The starting design is a 92-residue minibinder set against the C-terminal cupin domain of a quercetin 2,3-dioxygenase from Methyloglobulus sp. Its third strand pairs with a target strand, and its two helices lie across the neighbouring sheet. All structures and binding changes here come from computation, and none has been observed in an experiment.

Target: MVQTKTTRIEPTLCKKFLNQPDYINRLSCILSPDGLDGSLVIQQDALVYYYLATSANSLTYTAKSENRRIFIYLIAGDISINTEKLMKGDGCGLIGYRNIELTTSTDAEFLLFDLKD

Starting design: MELLVRFRQRTADGSVRTRVFRRDEGSDDIYVFENLDPEADEVAEEESPEQVIKDLIQNIQSEFSPPGNFENASIDAARFDRLRRYILELRR

The predicted pose of the binder on its target:
């Protein structure tokens, strides 16, 4: 919401932060071969997601197909992928999983790559 | 349920420590690349976001390709930080 034609300067910055990007507590598709969810289009059979937690969450990522190679890189915080716990700076690769269960700490930040086999 | 393969940090001086853990035999594996902190590597600041992403995907696919040579597996962690920075710039 812009300043609504009034002359008073309002805390617009606060409203702008409340209109948070789509990666807050959600997997946001950043890159895809077909522009999924308004993502940037790349000429490769790959999807790239970004996630920034502000609360602890559980979610399921469903791979594009049964034969994908999933790679997750943990930038900050803690996550569990299925039953395996990662620390900041760890990466985790999965092959042959259609559904992947993720749990995040309150400050988790990670990238997820859904790659061609 | 899943197999974890842990890769240790690659260093520029050729000191590579790779640790591999397998639970299941076969092609359906989980791989954990431990300690991918980019402190040891530097990335050219001129690389475009598209090139960083392309190189990162190729790096991941090349190293994460069973039954590859996991003892020398290396993923350039600095590119993850570059990609993160580009995402935040694109989505602000």
């Amino acid at each position: 919401m812009v300043q609504t034609k009034t002359t008073r300067i309002e805390p617009t910055l606060c409203k702008k932060f409340l209109n948070q990007p789509d990666y807050i507590n959600r997997l946001s598709c950043i890159l895809s071969p077909d522009g999924l969810d308004g993502s940037l289009v790349i000429q490769q059979d790959a999807l790239v997601y970004y996630y920034l937690a502000t609360s602890a969450n559980s979610l399921t990522y469903t791979a594009k197909s049964e034969n994908r190679r999933i790679f997750i890189y943990l930038i900050a915080g803690d996550i569990s992928i299925n039953t395996e716990k990662l620390m900041k700076g760890d990466g985790c690769g999965l092959i042959g999983y259609r559904n992947i269960e993720l749990t995040t700490s309150t400050d988790a930040e990670f990238l997820l790559f859904d790659l061609k086999d | 349920m899943e197999l974890l393969v842990r890769f240790r940090q690659r260093t520029a001086d050729g000191s590579v420590r790779t640790r591999v853990f397998r639970r299941d035999e076969g092609s359906d594996d989980i791989y954990v690349f431990e300690n991918l902190d980019p402190e040891a590597d530097e990335v050219a600041e001129e690389e475009s976001p598209e090139q960083v992403i392309k190189d990162l995907i190729q790096n991941i696919q090349s190293e994460f390709s069973p039954p590859g040579n996991f003892e020398n597996a290396s993923i350039d962690a600095a590119r993850f930080d570059r990609l993160r920075r580009y995402i935040l710039e694109l989505r602000r």

The binder's strand makes backbone hydrogen bonds with the target's Gly91, Gly93 and Ile95, while its helices cover a hydrophobic patch that includes the target's Phe71, Leu111, Phe113 and Leu115. Each variant is made from, and compared with, the best design so far, called the baseline. Changes always refer to the binder.

What is the impact of I30F/R84L on binding strength?

Prediction: Binding strength decreases, and the variant is set aside. The binder's Ile30, on the pairing strand, rests against the target's Leu94 and Tyr97, whereas phenylalanine finds no lasting partner. On the second helix, leucine keeps Arg84's contact with the target's Ile75 but cannot form its salt bridge to Glu109. The binder also docks differently, and either change could be responsible.

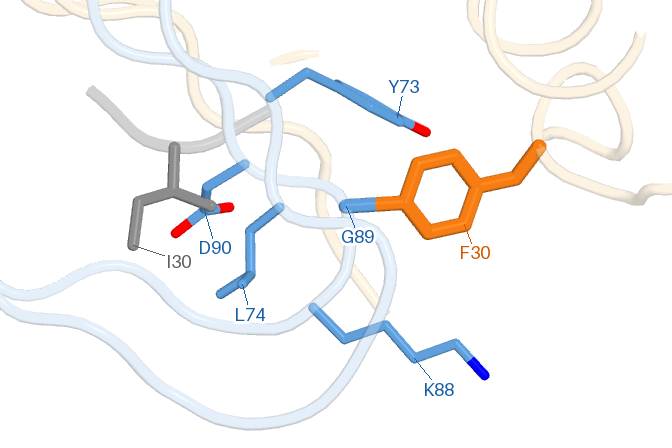
I30F near the target's Tyr73, Leu74 and Asp90, with the old binder laid onto the new pose; in close-ups, old side chains are gray, new ones orange and target residues blue. Dashes in these pictures mark polar contacts in a single prediction; only those that persist from model to model count as bonds in the text.

Should I expect E2Q/L36K/F64T to boost binding?

Prediction: No, expect a decline. The variant cannot be placed on the target with confidence. The binder's Glu2 has no stable contact to lose, but its loop residue Leu36 touches the target's Tyr73, and Phe64, on the first helix, covers the target's Arg69, Gly93, Leu94 and Ile95. A charged lysine and a small threonine are probably poor substitutes for that hydrophobic cover.

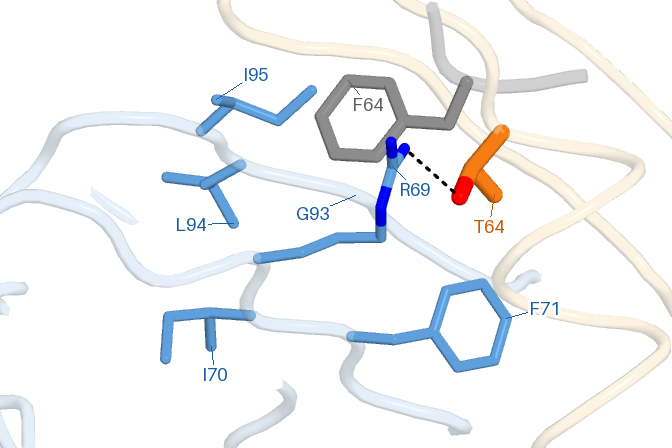
F64T with the target's Arg69, Phe71, Gly93, Leu94 and Ile95.

Briefly: F33M/I57F and binding?

Prediction: The pair impairs it and leaves the pose uncertain. In the baseline, the strand's Phe33 lies on the target's Phe71 and Gly91, and the first helix's Ile57 meets the target's Phe113 and Leu115. Both replacements are hydrophobic, so shape may be the difficulty: methionine lacks the flat ring, and phenylalanine needs more room than isoleucine.

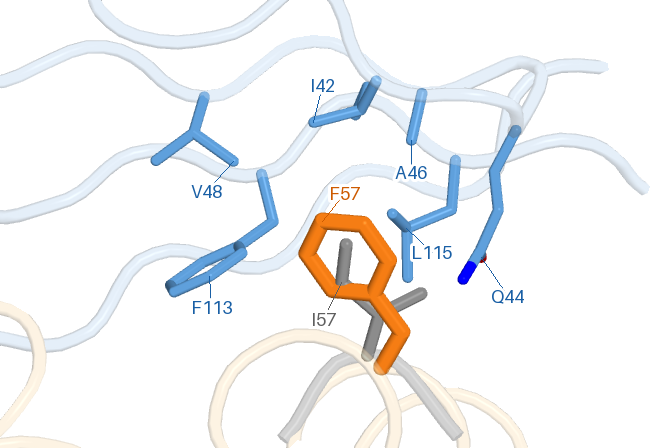
I57F with the target's Ile42, Gln44, Phe113 and Leu115.

May I ask whether D29H/R84L reduces the binder's hold on the target?

Prediction: Yes, the hold is greatly reduced, and no reliable pose emerges. The binder's Asp29 bonds to the target's Ile95 through its backbone, which histidine could in principle also do. Leucine again removes the charge that pairs with the target's Glu109. Both variants carrying R84L fare poorly, which casts suspicion on it, although neither tests it alone.

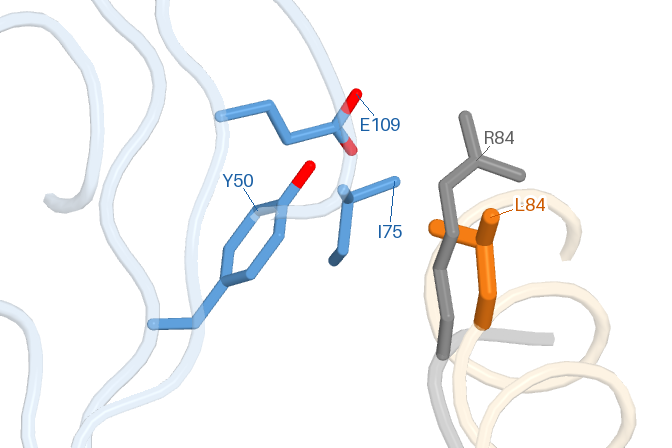
R84L with the target's Tyr50, Ile75 and Glu109.

Does M1K/I53R hurt binding?

Prediction: Yes, it hurts badly, and the model cannot settle on a placement. The binder's Met1 has no regular contact with the target, while Ile53, on the first helix, sits against the target's Leu31. Forcing a long, charged arginine into that nonpolar contact is the likelier cause.

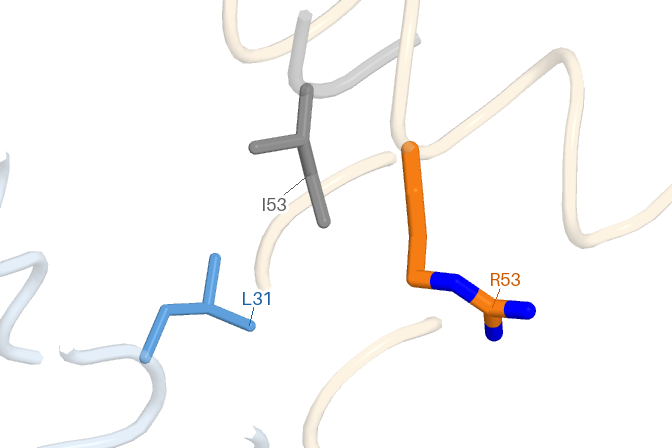
I53R beside the target's Leu31, with the variant laid onto the earlier design's pose.

How does L83K/I87T affect binding strength?

Prediction: Binding strength falls sharply, with no trustworthy pose. Both positions lie on the second helix, where Leu83 meets the target's Leu111 and Phe113, and Ile87 meets the target's Ile30 and Tyr50. Adding a charge and a hydroxyl group probably spoils the helix's match to this oily surface.

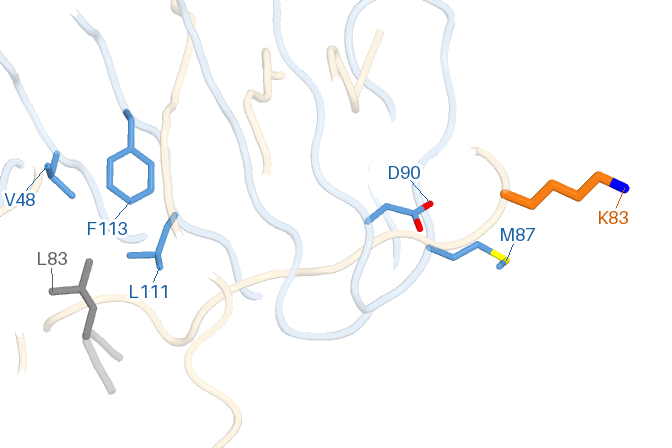
L83K with the target's Val48, Leu111 and Phe113, the variant laid onto the earlier design's pose.

Is M1Y/L88F likely to boost binding?

Prediction: No, expect a decline. The binder's first residue still has no steady partner. On the second helix, Leu88 grazes the target's Tyr23 and Tyr50, and phenylalanine merely grazes Tyr50 and Glu109. Elsewhere, the binder's Tyr31 gains the target's Ile95, and its Arg91 hydrogen bonds to the target's Tyr23, so the contacts do not explain the decline.

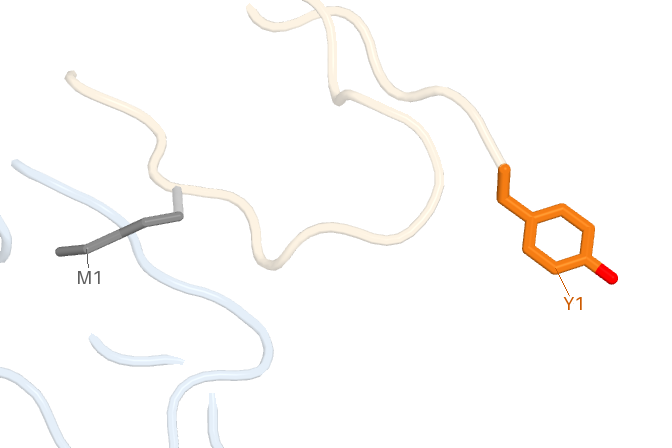
M1Y, with the old binder laid onto the new pose and no target residue near enough to draw.

In short, what does E34A/R84K/L88Y do to binding?

Prediction: It impairs it. Alanine gives up the slight contact between the strand's Glu34 and the target's Asp90. The binder's Lys84 still touches the target's Ile75 but makes no salt bridge to Glu109, which hydrogen bonds to the new Tyr88 instead. The pose shifts, and the binder's Phe33 loses its backbone bond to the target's Gly91. New helix contacts with the target's Cys14, Leu18 and Ile42 apparently cannot make up for these losses.

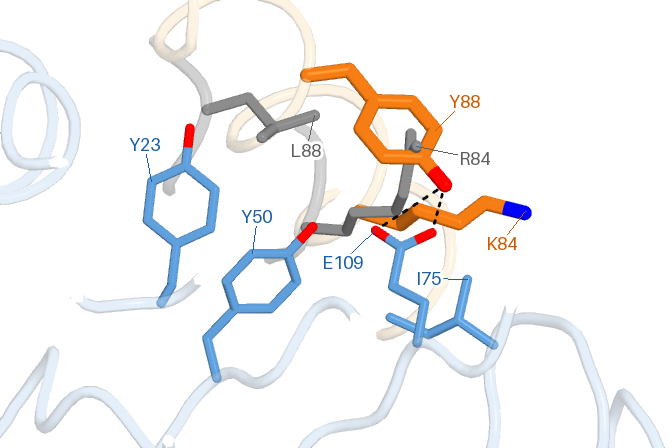
R84K/L88Y with the target's Tyr23, Tyr50, Ile75 and Glu109.

I hope you don't mind my asking, but does I30L/Y31M loosen the hold?

Prediction: No, the hold is about the same, and the starting design remains the baseline. The binder's Leu30 keeps the target's Leu94 and trades Tyr97 for Glu84 and Cys92. Its Met31 preserves tyrosine's backbone bond to the target's Gly93 and also reaches Ile95. The strand seems to tolerate this pair of hydrophobic replacements.

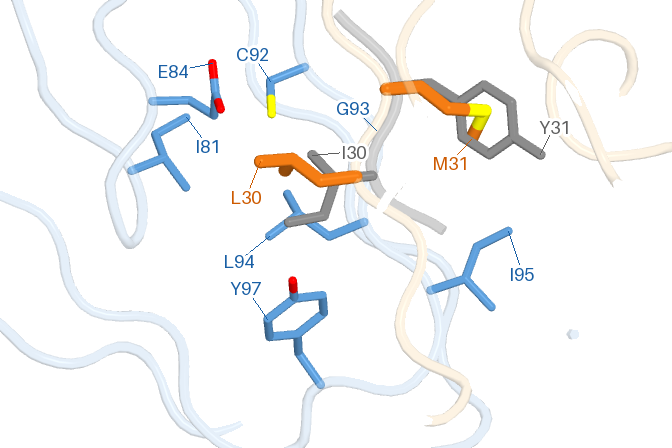
I30L/Y31M with the target's Glu84, Cys92, Gly93, Leu94, Ile95 and Tyr97.

Does D28R/E34R hurt the binder's binding?

Prediction: No, it helps, and this variant becomes the baseline. At one end of the pairing strand, Asp28 only brushes the target's Ile95 and Gly96, while the longer arginine lies against Gly96 and Tyr97. At the other end, Arg34 replaces an acid that faced the target's acidic Asp90, forming a salt bridge to it and a hydrogen bond to the target's Lys85 backbone. The binder's Arg23 and Glu39 also gain salt bridges, to the target's Glu84 and Lys88 respectively. Better charge matching is a plausible reason, though the two changes share the credit.

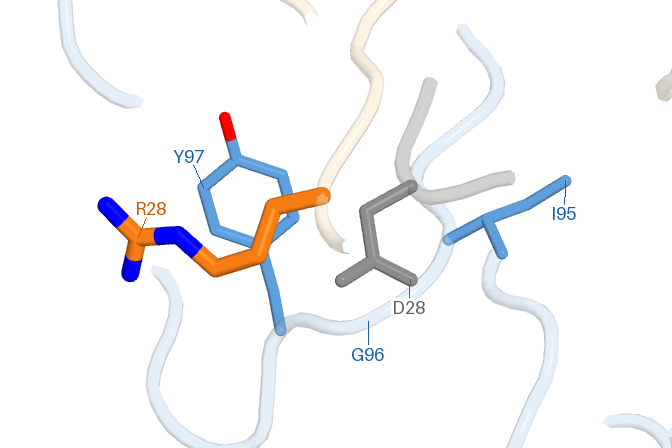
D28R with the target's Ile95, Gly96 and Tyr97.

What effect does Y31L/R84K have on binding strength?

Prediction: Binding strength decreases greatly. The binder's Leu31 keeps the backbone bond to the target's Gly93, and this time Lys84 keeps the salt bridge to the target's Glu109. Some peripheral contacts disappear, including the bridge from the binder's Glu39 to the target's Lys88, but they hardly explain so large a drop. Evidently a positive charge at position 84 is no guarantee.

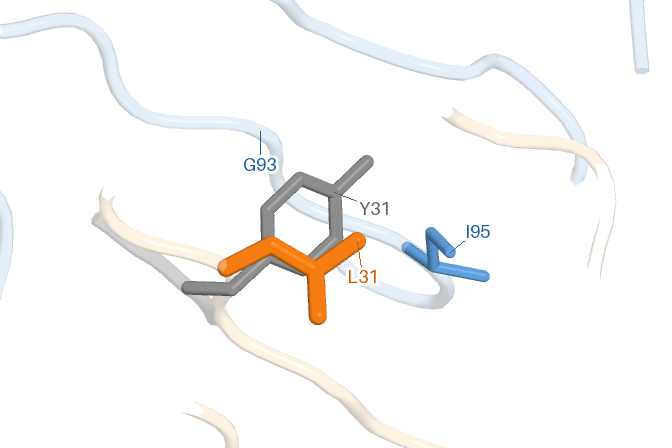
Y31L with the target's Gly93 and Ile95, the old binder laid onto the new pose.

Should I expect a boost from L88Y/L90F/R91M?

Prediction: No, expect a steep decline. All three changes sit at the end of the second helix. Tyr88 exchanges leucine's packing against the target's Tyr23 and Tyr50 for a hydrogen bond to Glu109, and the binder's Phe90, like the leucine before it, makes only glancing contact. Met91 still touches the target's Tyr23 but loses arginine's salt bridge to Asp22 and hydrogen bond to the Cys29 backbone. Together these losses may unsettle the helix end.

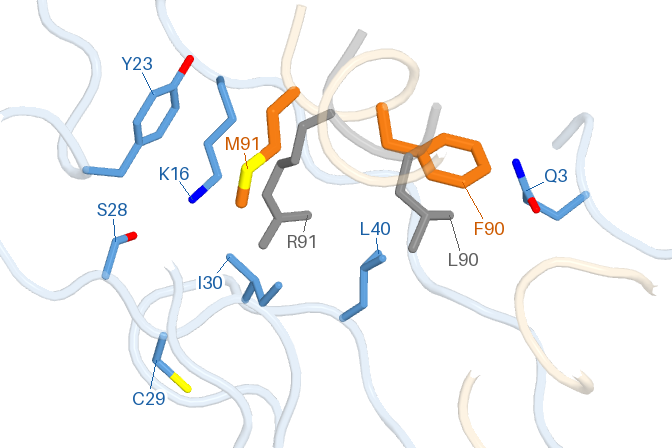
R91M/L90F with the target's Tyr23, Cys29, Ile30 and Leu40.

Briefly: D29E/I60K and binding?

Prediction: The pair impairs it severely. The binder's Glu29 retains the backbone bond to the target's Ile95. On the first helix, Ile60 nestles among the target's Phe71, Phe113 and Leu115, whereas lysine keeps only Phe71. A charge in the middle of this hydrophobic patch is the probable cause.

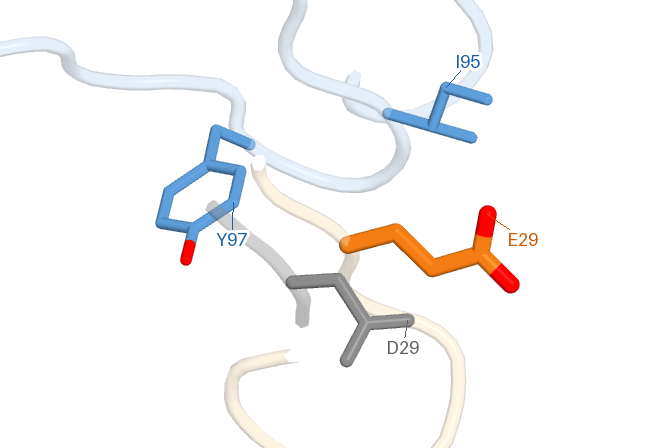
D29E with the target's Ile95 and Tyr97.

Would you say that D29Y/K54E/E63F reduces the hold on the target?

Prediction: No, the hold becomes firmer, and all three changes join the baseline. The binder's Tyr29 keeps the backbone bond to the target's Ile95 and adds packing against it, which neither aspartate nor glutamate provided. On the first helix, position 54 only skims the target's Gln44 with either charge, and position 63 has no steady contact before or after. The binder's Gln61 also gains a hydrogen bond to the target's Arg69. The tyrosine offers the most direct explanation, but it is not tested alone.

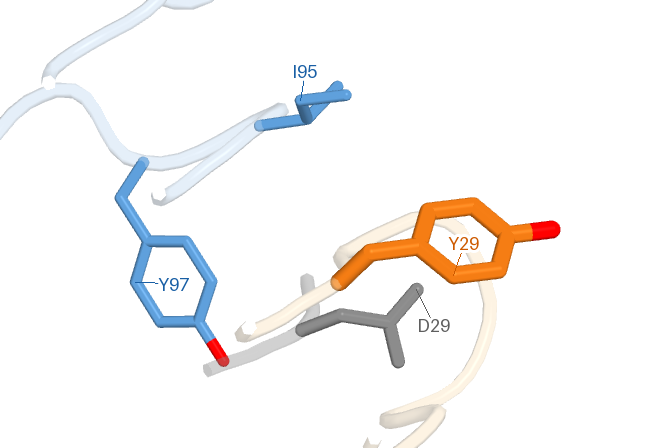
D29Y with the target's Ile95 and Tyr97.

Does I53L/D81E hurt binding?

Prediction: No, it helps, and both changes are carried forward. The binder's Leu53 keeps the target's Leu31 and reaches Ile42 in place of Leu13. Position 81, on the second helix, has no lasting contact with either acid. The binder's Phe63 now meets the target's Phe71, although its Leu83 loses the target's Leu111. Given the result with arginine, position 53 seems to suit a nonpolar side chain, and leucine may seat the helix better.

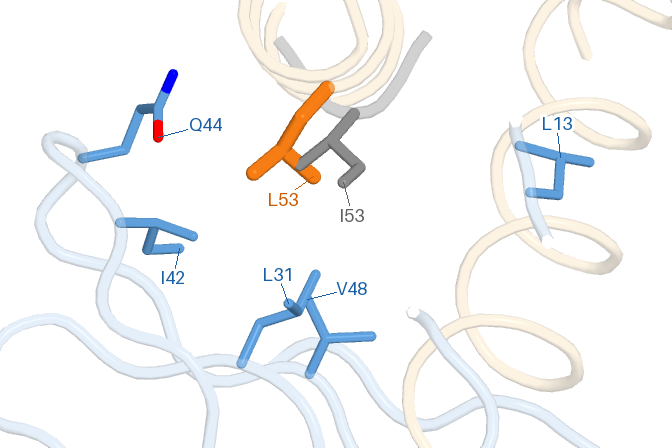
I53L with the target's Leu13, Leu31 and Ile42.

What is the impact of F33L/L90R on binding strength?

Prediction: Binding strength decreases. The binder's Leu33 preserves phenylalanine's contacts with the target's Phe71 and Gly91, including the backbone bond, and its Arg90 touches the target's Leu40 as leucine did. The unchanged partners leave the result unexplained. A ring may cover Phe71 better, which would also fit the earlier methionine variant, or the new charge may sit poorly beside Leu40.

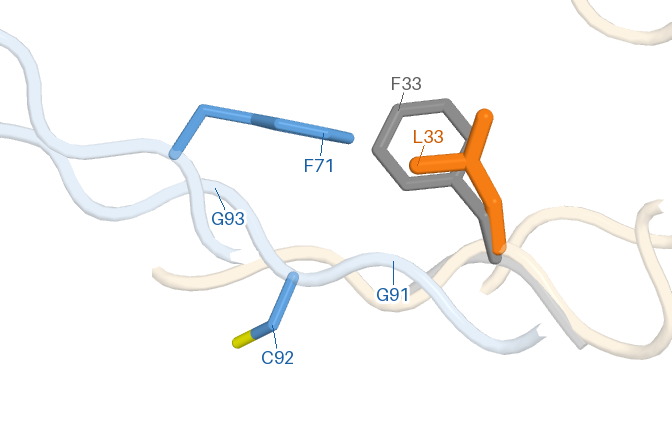
F33L with the target's Phe71, Gly91, Cys92 and Gly93.

Should I expect E54K/L56V to boost binding?

Prediction: No, expect a decline. On the first helix, the restored Lys54 skims the target's Gln44 just as glutamate does, and Val56 makes fuller contact with the target's Phe113 than leucine. The binder's Ile57 loses the target's Gln44, but the contacts give no clear cause. Valine's lower preference for helices may contribute, as may undoing K54E.

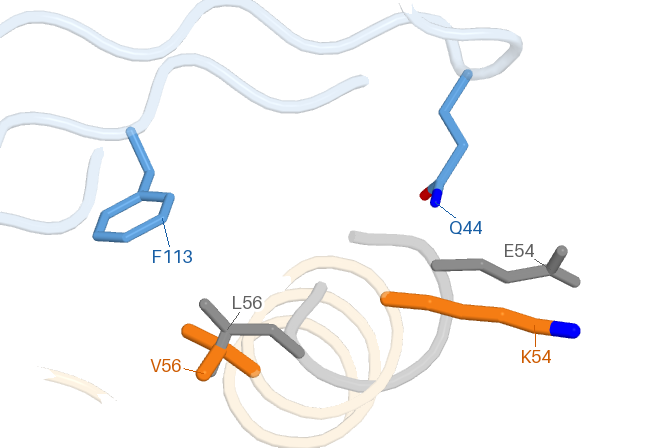
L56V/E54K with the target's Gln44 and Phe113.

What does Q61E/R91L do to binding?

Prediction: It impairs it greatly, and the binder adopts another pose. The first helix's Gln61 hydrogen bonds to the target's Arg69 and Lys116 backbone and rests on Leu115, whereas glutamate only brushes Tyr73. The binder's Arg91 lightly touches the target's Gln20 and Pro21, but Leu91 ends up on Arg69, Phe71 and Gly93. Glutamate lacks glutamine's hydrogen-bond donor, which may help dislodge the helix, though either change could drive the move.

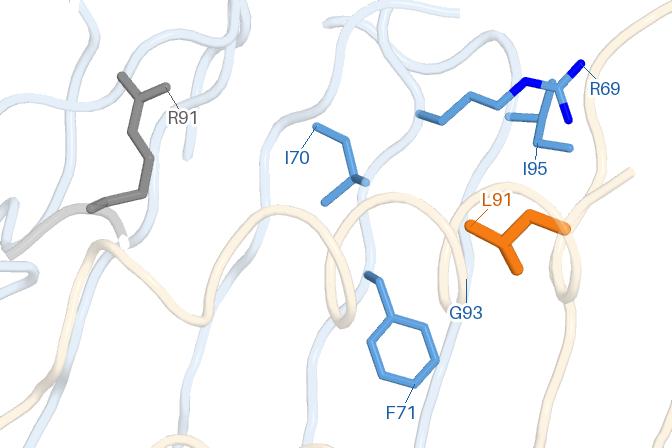
R91L with the target's Arg69, Phe71 and Gly93, the old binder laid onto the new pose.

The best design overall carries D28R/D29Y/E34R/I53L/K54E/E63F/D81E. It is predicted to bind far better than the start, with a confidently modelled interface.

Final design: MELLVRFRQRTADGSVRTRVFRRDEGSRYIYVFRNLDPEADEVAEEESPEQVLEDLIQNIQSFFSPPGNFENASIDAARFERLRRYILELRR

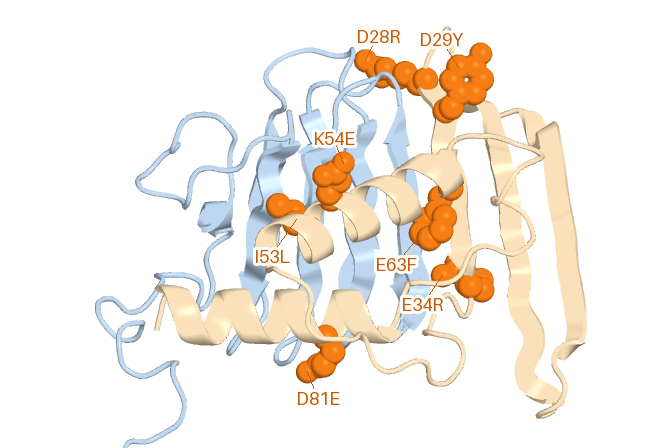
The whole final complex, with the target pale blue, the binder pale orange and side chains that differ from the start shown as orange spheres.

The predictions favor a binder whose positions 29, 31 and 33 pair through the backbone with the target's Ile95, Gly93 and Gly91. Aromatic side chains suit all three, and methionine is tolerated at 31 alongside leucine at 30. Arginines at 28 and 34 flank this strand, one lying on the target's Tyr97 and the other pairing with its Asp90.

On the helices, the predictions favor aliphatic side chains at 53, 57, 60, 83, 87 and 88 and phenylalanines at 63, 64 and 80, covering the hydrophobic face around the target's Phe71 and Phe113. At its rim, they favor the binder's Gln61 beside the target's Arg69 and the binder's Arg84 opposite the target's Glu109. Since changes are always tested together, these preferences are inferences. The things to avoid appear to be charged or small polar residues on the hydrophobic face, aromatic replacements at 30, 57 and 88, and the loss of arginine at 84 or 91.